# Reading a nanobody interface through its side chains

The target is pyridoxamine 5'-phosphate oxidase from Prauserella, or possibly one domain of it: MSDADIRRIDELSTSAALRLLGTVSFGRVAFTLHALPAIRPATHVLDEGDVIIRSHSGSELNSAVGQIVAYEAGVISPEDHLGWSVSVTGKAELVSGSAAERCELLLRPWSGLRPGALIRIPPEFVSGYALRNGTP

The starting binder is a nanobody (VHH): QVQLVESGGGLVQVGGSLRLSCVVSGSDFRNSWVGWYRQAPGKRREMVADILPDEPPSYAGSVKGRFTISRDNAKKTSYLQMNNVKPEDTGVYYCRLFGARFYWGQGTQVTVSS

Here is the predicted structure of the unmutated complex.
């Protein structure tokens, strides 16, 4: 098969998944908004194993606090569709105190927008997948 | 700007050994997924070996037991140790980085002579 390299999807260990997640700074969060599933872009950092995202002037993301949410980031090559995807699921919590000050310094500011809340997503469940070549 | 430069290719006798290097600049190498691929003339590029963060290496069946992939995070370098080489190992060897973006090196030629 042409470009018919046999492809496979391998599950990643939690450690590999979190390391890959740390190589990017942008993803999307899935949460419930007005009783419907919603997906919004967000920037992130990893802080002591937790995913920290920034809410912006779009206050919709603030409603995710207290919910079980999923945060996904990944990279799929348009050339050959190989790559990876990592999803972290956990209960979203506001970041407060000195942790908020630390994480403010870690996240890149958005020019021209008022920064919103910092939201922590502990990795209560991590799933990661590598889309890689398969060999018989 | 991320760049990958392969080196260490050349002529090697059947049964011999070579060590290929891939030096990476401008990236978060230590947390990246690194792979080695090869392409013989008239054939598709095929996977040889790869190594994910914090996982054991994976190998194509045709090279398992003969080749070893490794990485040195301080030098931002991946190595492919090729032992007991065979004529079918002839080709251009490329490294690839799977991080925030996908990058290929320019390739290094390995020619196995009888």
């Amino acid at each position: 098969m042409s470009d018919a390299d046999i492809r496979r999807i391998d599950e990643l260990s939690t450690s590999a998944a979190l390391r890959l997640l740390g190589t990017v700074s942008f993803g999307r969060v899935a949460f419930t908004l007005h009783a419907l599933p919603a997906i919004r872009p967000a920037t992130h950092v990893l802080d002591e194993g937790d995913v920290i995202i920034r809410s912006h002037s779009g206050s919709e993301l603030n409603s995710a606090v207290g919910q079980i949410v999923a945060y996904e980031a990944g990279v799929i090559s348009p050339e050959d569709h190989l790559g990876w995807s990592v999803s972290v699921t956990g209960k979203a919590e506001l970041v407060s105190g000195s942790a908020a000050e630390r994480c403010e310094l870690l996240l890149r500011p958005w020019s021209g927008l008022r920064p919103g809340a910092l939201i922590r997503i502990p990795p209560e469940f991590v799933s990661g997948y590598a889309l890689r070549n398969g060999t018989p | 700007q991320v760049q990958l430069v392969e080196s260490g290719g050349g002529l090697v006798q059947v049964g011999g050994s070579l060590r290929l290097s891939c030096v990476v600049s401008g990236s978060d190498f230590r947390n990246s997924w690194v792979g080695w691929y090869r392409q013989a003339p008239g054939k598709r590029r095929e996977m040889v070996a790869d190594i994910l963060p914090d996982e054991p290496p994976s190998y194509a069946g045709s090279v398992k037991g003969r080749f070893t992939i490794s990485r040195d995070n301080a030098k931002k370098t991946s190595y492919l140790q090729m032992n007991n080489v065979k004529p079918e190992d002839t080709g251009v060897y490329y490294c690839r980085l799977f991080g925030a973006r996908f990058y290929w090196g320019q390739g290094t030629q390995v020619t196995v002579s009888s």

The site combines a helix carrying target A16, R19 and L20, an acidic loop around D80, and strands bearing W84, A130 and R132. The binder's CDR1 and CDR2 face the helix and strands, while CDR3 meets the loop. Residues are numbered sequentially along each chain, without an antibody numbering scheme.

All structures and outcomes here are computed, and none has been tested by experiment. Each trial is compared with the parent, the best design up to that point.

## Trial 1

W33F, in CDR1, comes out behind in the prediction. The binder's tryptophan lies against target G83, W84, A130 and R132, whereas phenylalanine touches L12 and L20 instead. The smaller ring seems to cover this patch less well in this parent, which is retained.

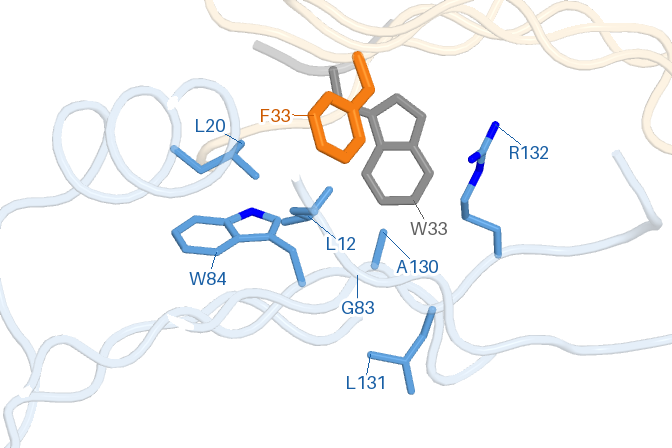
W33F near target L20, W84 and R132, with the old side chain gray, the new one orange and target residues blue. The close-ups each come from a single predicted structure, whose polar contacts are dashed; only those that persist from model to model count as bonds in the text.

## Trial 2

P53S, in CDR2, is expected to hurt. Serine trades proline's packing on target R19 and L20 for a hydrogen bond to R19, while binder N31 and D54 each lose a hydrogen bond to the helix. Proline's rigid ring may hold these neighbors in place, and it stays.

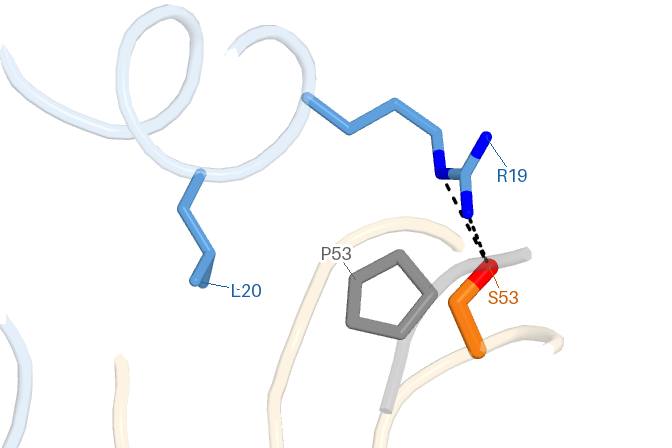
P53S beside target R19 and L20.

## Trial 3

W33F with R96K and F98T, both in CDR3, is expected to reduce affinity. In the parent, binder R96 forms a salt bridge with target D80, and binder F98 rests on target L82. The variant cannot be placed reliably, so its contacts offer no explanation.

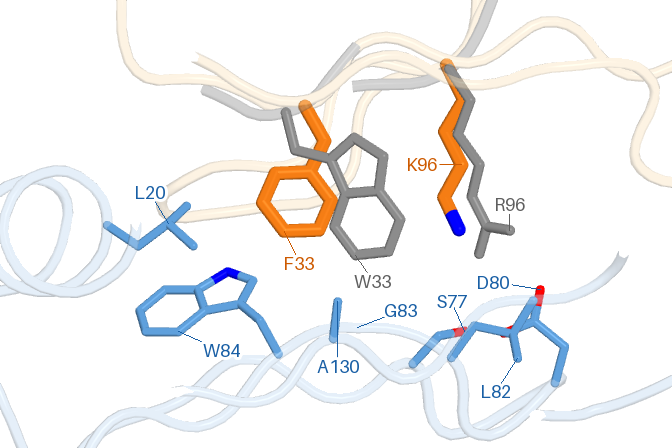
W33F and R96K with target D80, L82 and W84.

## Trial 4

Together, D54K in CDR2 and R96K fall far behind in the prediction, and the binding mode is uncertain. Binder D54 hydrogen-bonds to target S15 and pairs with R19. Lysine could turn that attraction into repulsion, although the second change may also contribute.

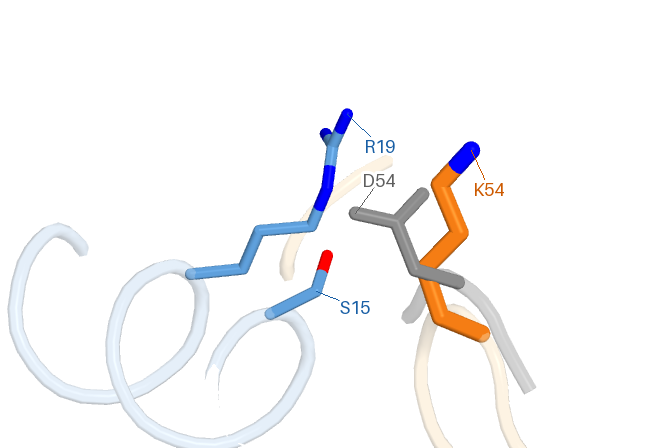
D54K near target S15 and R19.

## Trial 5

F102L, in CDR3, leaves the prediction essentially level. Leucine touches target V75, I76 and S77 just as phenylalanine does, suggesting that this spot needs a nonpolar side chain more than an aromatic one. The parent keeps F102.

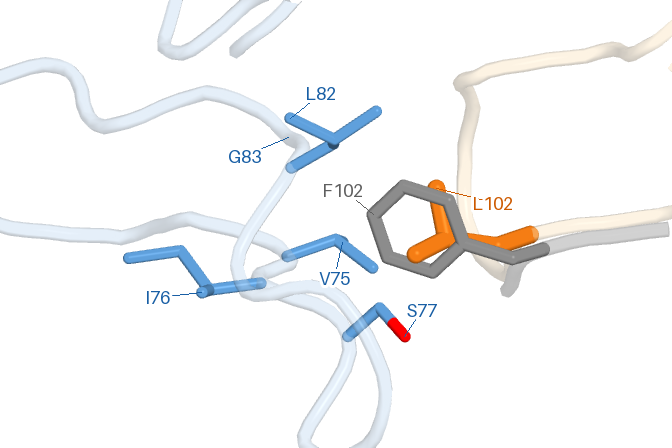
F102L against target V75, I76 and S77.

## Trial 6

Combining W33L, D54Y and R96G is expected to hurt badly. These changes remove the binder's broad tryptophan ring and the charges that pair with target R19 and D80. No dependable complex emerges, and the losses cannot be weighed separately.

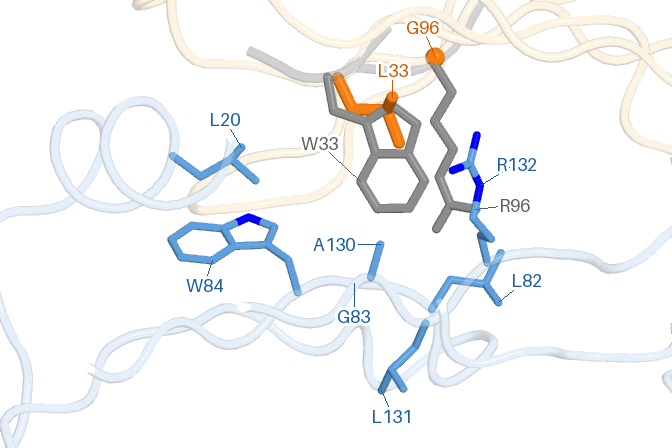
W33L and R96G, laid onto the parent's pose, near target L82, W84 and R132.

## Trial 7

R30Y in CDR1, D50N in CDR2 and F102W come out far behind in the prediction. Tyrosine removes a positive charge near target R19, but asparagine cannot keep the salt bridge to target R132, and tryptophan adds bulk beside target V75. With the pose unresolved, the cause remains open.

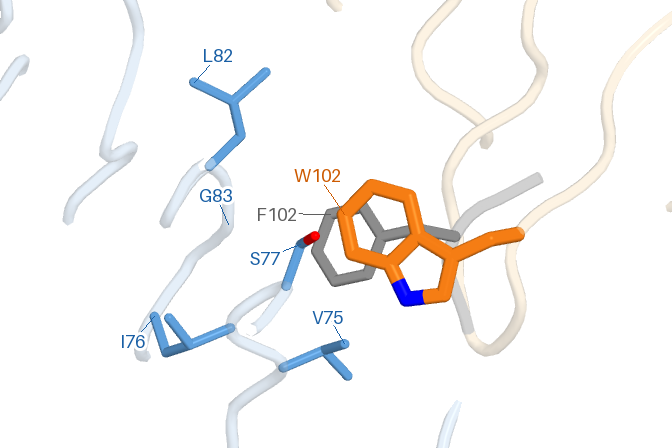
F102W near target V75, I76 and S77.

## Trial 8

W33F paired with P56S, in CDR2, is expected to enhance affinity, and the variant becomes the parent. Binder F33 now touches target L20, W84 and A130. Binder P56 has no lasting contact, whereas serine hydrogen-bonds to target R132 through both backbone and side chain. Binder S58 and Y59 also gain bonds to the backbone of target N133 and T135.

Since W33F alone falls behind, P56S makes the difference in this background. Replacing proline frees a backbone NH and probably lets CDR2 settle along the target's tail.

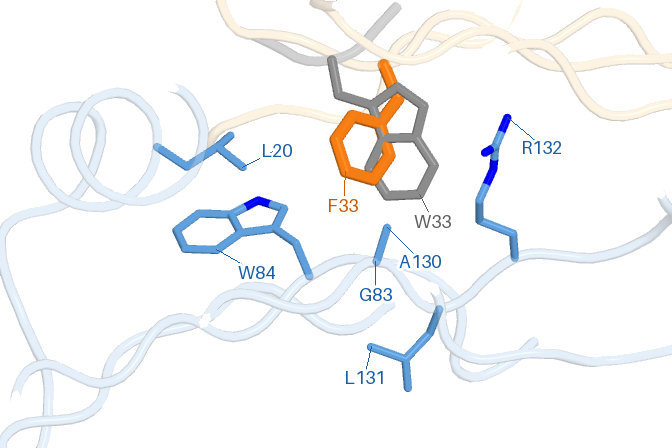
W33F among target L20, W84 and A130.

## Trial 9

A large drop in affinity is expected from S58E, at the end of CDR2. Serine hydrogen-bonds to target R8 and the backbone of N133 and T135. Glutamate gains a salt bridge with R8, but loses those backbone bonds and approaches the like-charged target D10. Binder Y59 and K64 also release the tail, so one ion pair apparently cannot replace this network.

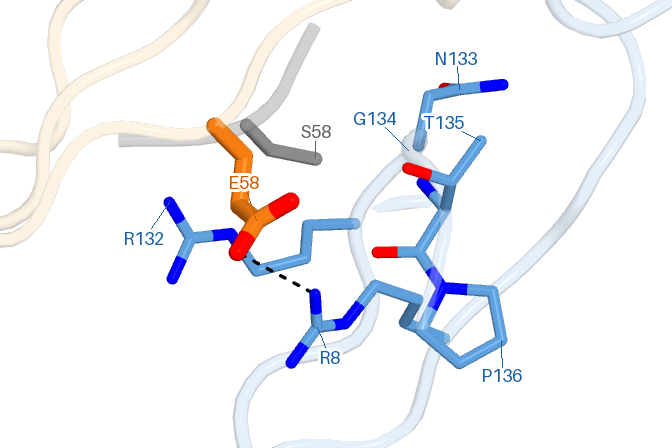
S58E near target R8, R132 and T135.

## Trial 10

D28N and R30E in CDR1, with R101E in CDR3, come out ahead in the prediction, and all are carried forward. Binder N28 rests on target T23, which aspartate only grazes. Binder E30 adds a backbone hydrogen bond to target R19, while position 101 has no persistent contact before or after. Elsewhere, binder Y37 gains a hydrogen bond to target D80.

An acid plausibly suits the surroundings of R19 better than another arginine, but no change is isolated here.

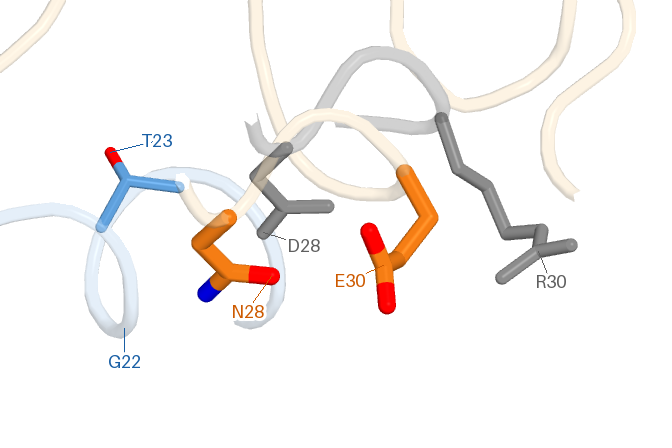
D28N and R30E near target G22 and T23.

## Trial 11

D50L with F102M is expected to reduce affinity sharply. Leucine cannot form the salt bridge to target R132, and flexible methionine replaces a ring lying along target V75 to P78. The model finds no trustworthy arrangement. Given that F102L is tolerated, the lost charge is the likelier cause, though this is unproven.

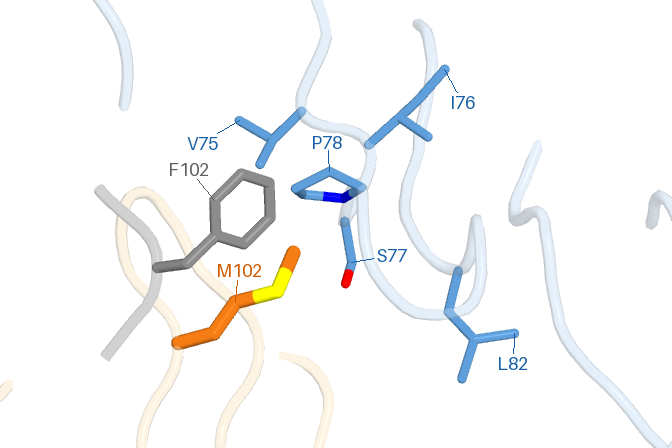
F102M beside target V75, I76, S77 and P78.

## Trial 12

The prediction puts E30Q, L52D and R96D far behind, without a reliable pose. Glutamine removes the binder's charge near target R19. In CDR2, aspartate replaces a leucine that touches target L12 and R132. Binder R96 bonds to target S77, E79 and D80, so an acid there would probably be repelled.

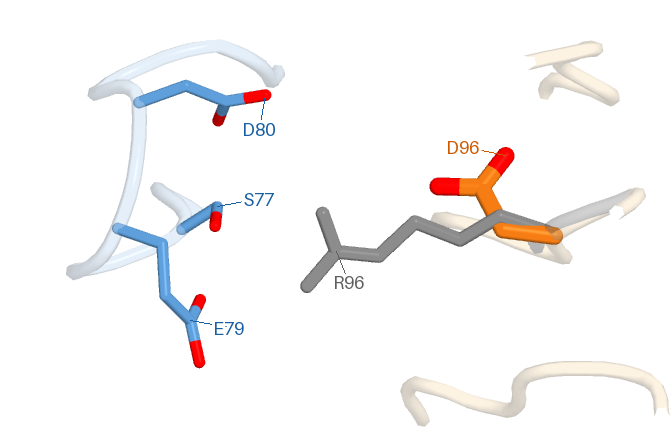
R96D, laid onto the parent's pose, near target S77, E79 and D80.

## Trial 13

F98M is expected to hurt considerably. Phenylalanine lies on target L82 and G83, and its backbone hydrogen-bonds to W84. Methionine keeps no stable contact, and binder Y37 and M47 lose their hold on the same target loop. A flat, rigid ring seems to supply a fit that a flexible chain does not.

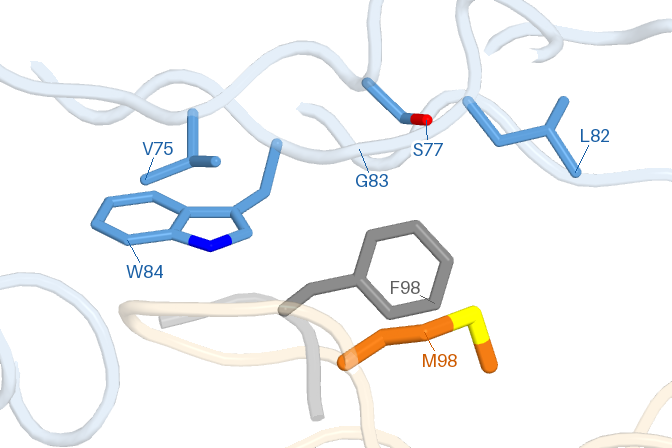
F98M near target L82, G83 and W84.

## Trial 14

R96L lands far behind in the prediction. Leucine loses the hydrogen bond to target S77 and the salt bridges to E79 and D80, and forms nothing lasting in return. Because this change stands alone, it directly supports the inference that the acidic loop needs a positive partner.

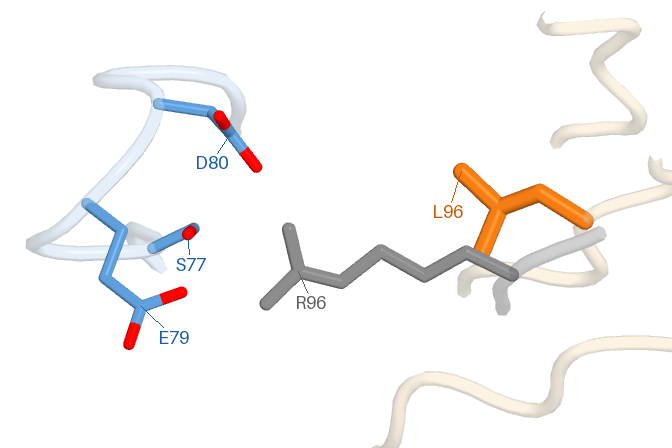
R96L facing target S77, E79 and D80.

## Trial 15

S58D is expected to reduce affinity greatly. Like glutamate, aspartate pairs with target R8 but gives up serine's bonds to the backbone of N133 and T135. Binder Y59 and K64 again lose contacts with the tail, so shortening the acid does not restore the fit.

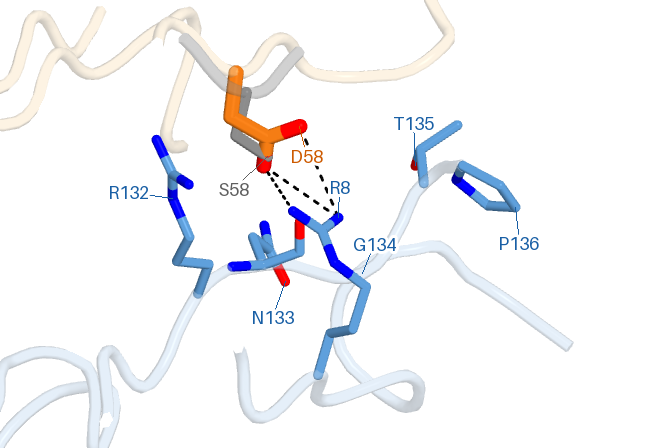
S58D near target R8, R132 and T135.

## Trial 16

S58R also comes out far behind in the prediction. Arginine pairs with target D10 and keeps a bond to the N133 backbone, but sits near the positive R8 and R132. Binder S56 loses its backbone bond to R132 as well. Since both charges fare poorly, serine's small size and neutral hydroxyl are probably what suit this position.

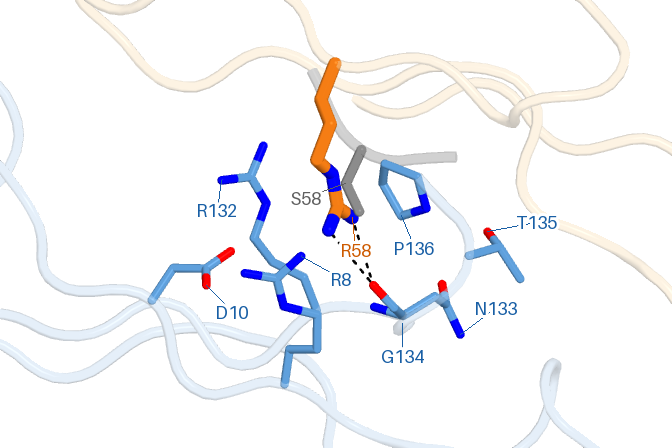
S58R among target R8, D10 and R132.

## Trial 17

E55D, in CDR2, is expected to help and enters the parent. Neither acid contacts the target consistently, and the only gain is binder Y37 packing against target D80. The contacts do not really explain this result.

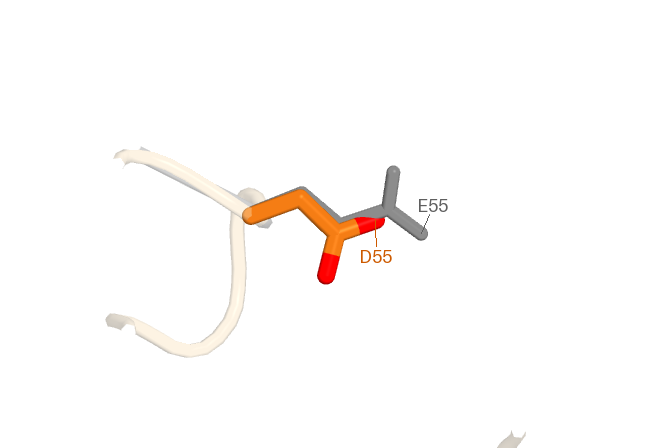
E55D, with no target residue close enough to be drawn.

## Trial 18

E30R with F33W, restoring two starting residues, is expected to reduce affinity. Tryptophan adds target A130 and R132 to phenylalanine's contacts with G83 and W84. However, binder R30 brings like charge back beside target R19, binder N31 loses its hydrogen bond to that residue, and binder Y37 leaves target D80. Repulsion may outweigh the broader packing, though the two changes are not separated.

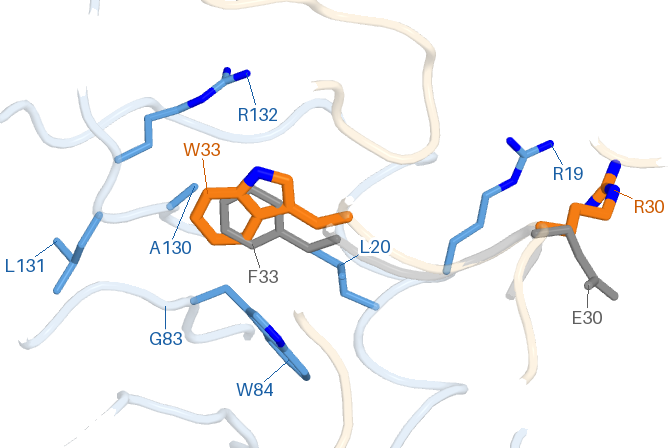
F33W and E30R near target R19, W84 and R132.

## The resulting design

The best design is the parent from trial 17, carrying D28N, R30E, W33F, E55D, P56S and R101E. It comes out far ahead of the start in the prediction, with a confidently modelled interface.

Its sequence is: QVQLVESGGGLVQVGGSLRLSCVVSGSNFENSFVGWYRQAPGKRREMVADILPDDSPSYAGSVKGRFTISRDNAKKTSYLQMNNVKPEDTGVYYCRLFGAEFYWGQGTQVTVSS

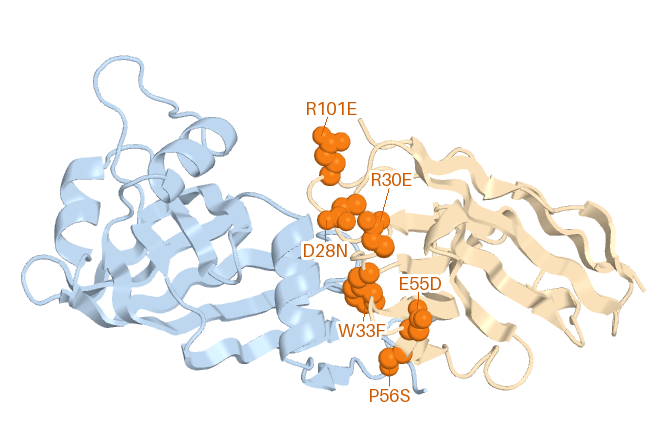
The whole final complex, with the target pale blue, the binder pale orange and side chains that differ from the start as orange spheres.

## What this target wants

The predictions favor a binder that holds both the target's acidic loop and its tail. At the loop, single changes support arginine at binder position 96, facing target E79 and D80, and phenylalanine at 98, against target L82 and G83. Binder position 102 accepts phenylalanine or leucine.

Along target R132 to T135, the predictions favor serines at binder positions 56 and 58, with backbone hydrogen bonds continuing through binder Y59. Binder D50 pairs with target R132 and appears worth keeping, although it is never changed alone. Near the helix, they favor proline at binder position 53 and, less certainly, an acid at 30. Binder position 33 is aromatic in every parent, with the preferred ring possibly depending on its neighbors.

The changes to avoid are a charge at binder position 58, a nonpolar residue at 96, a flexible replacement for the ring at 98 and, probably, positive charge beside target R19. In these models, a new salt bridge does not repay the loss of a well-fitted hydrogen-bond network.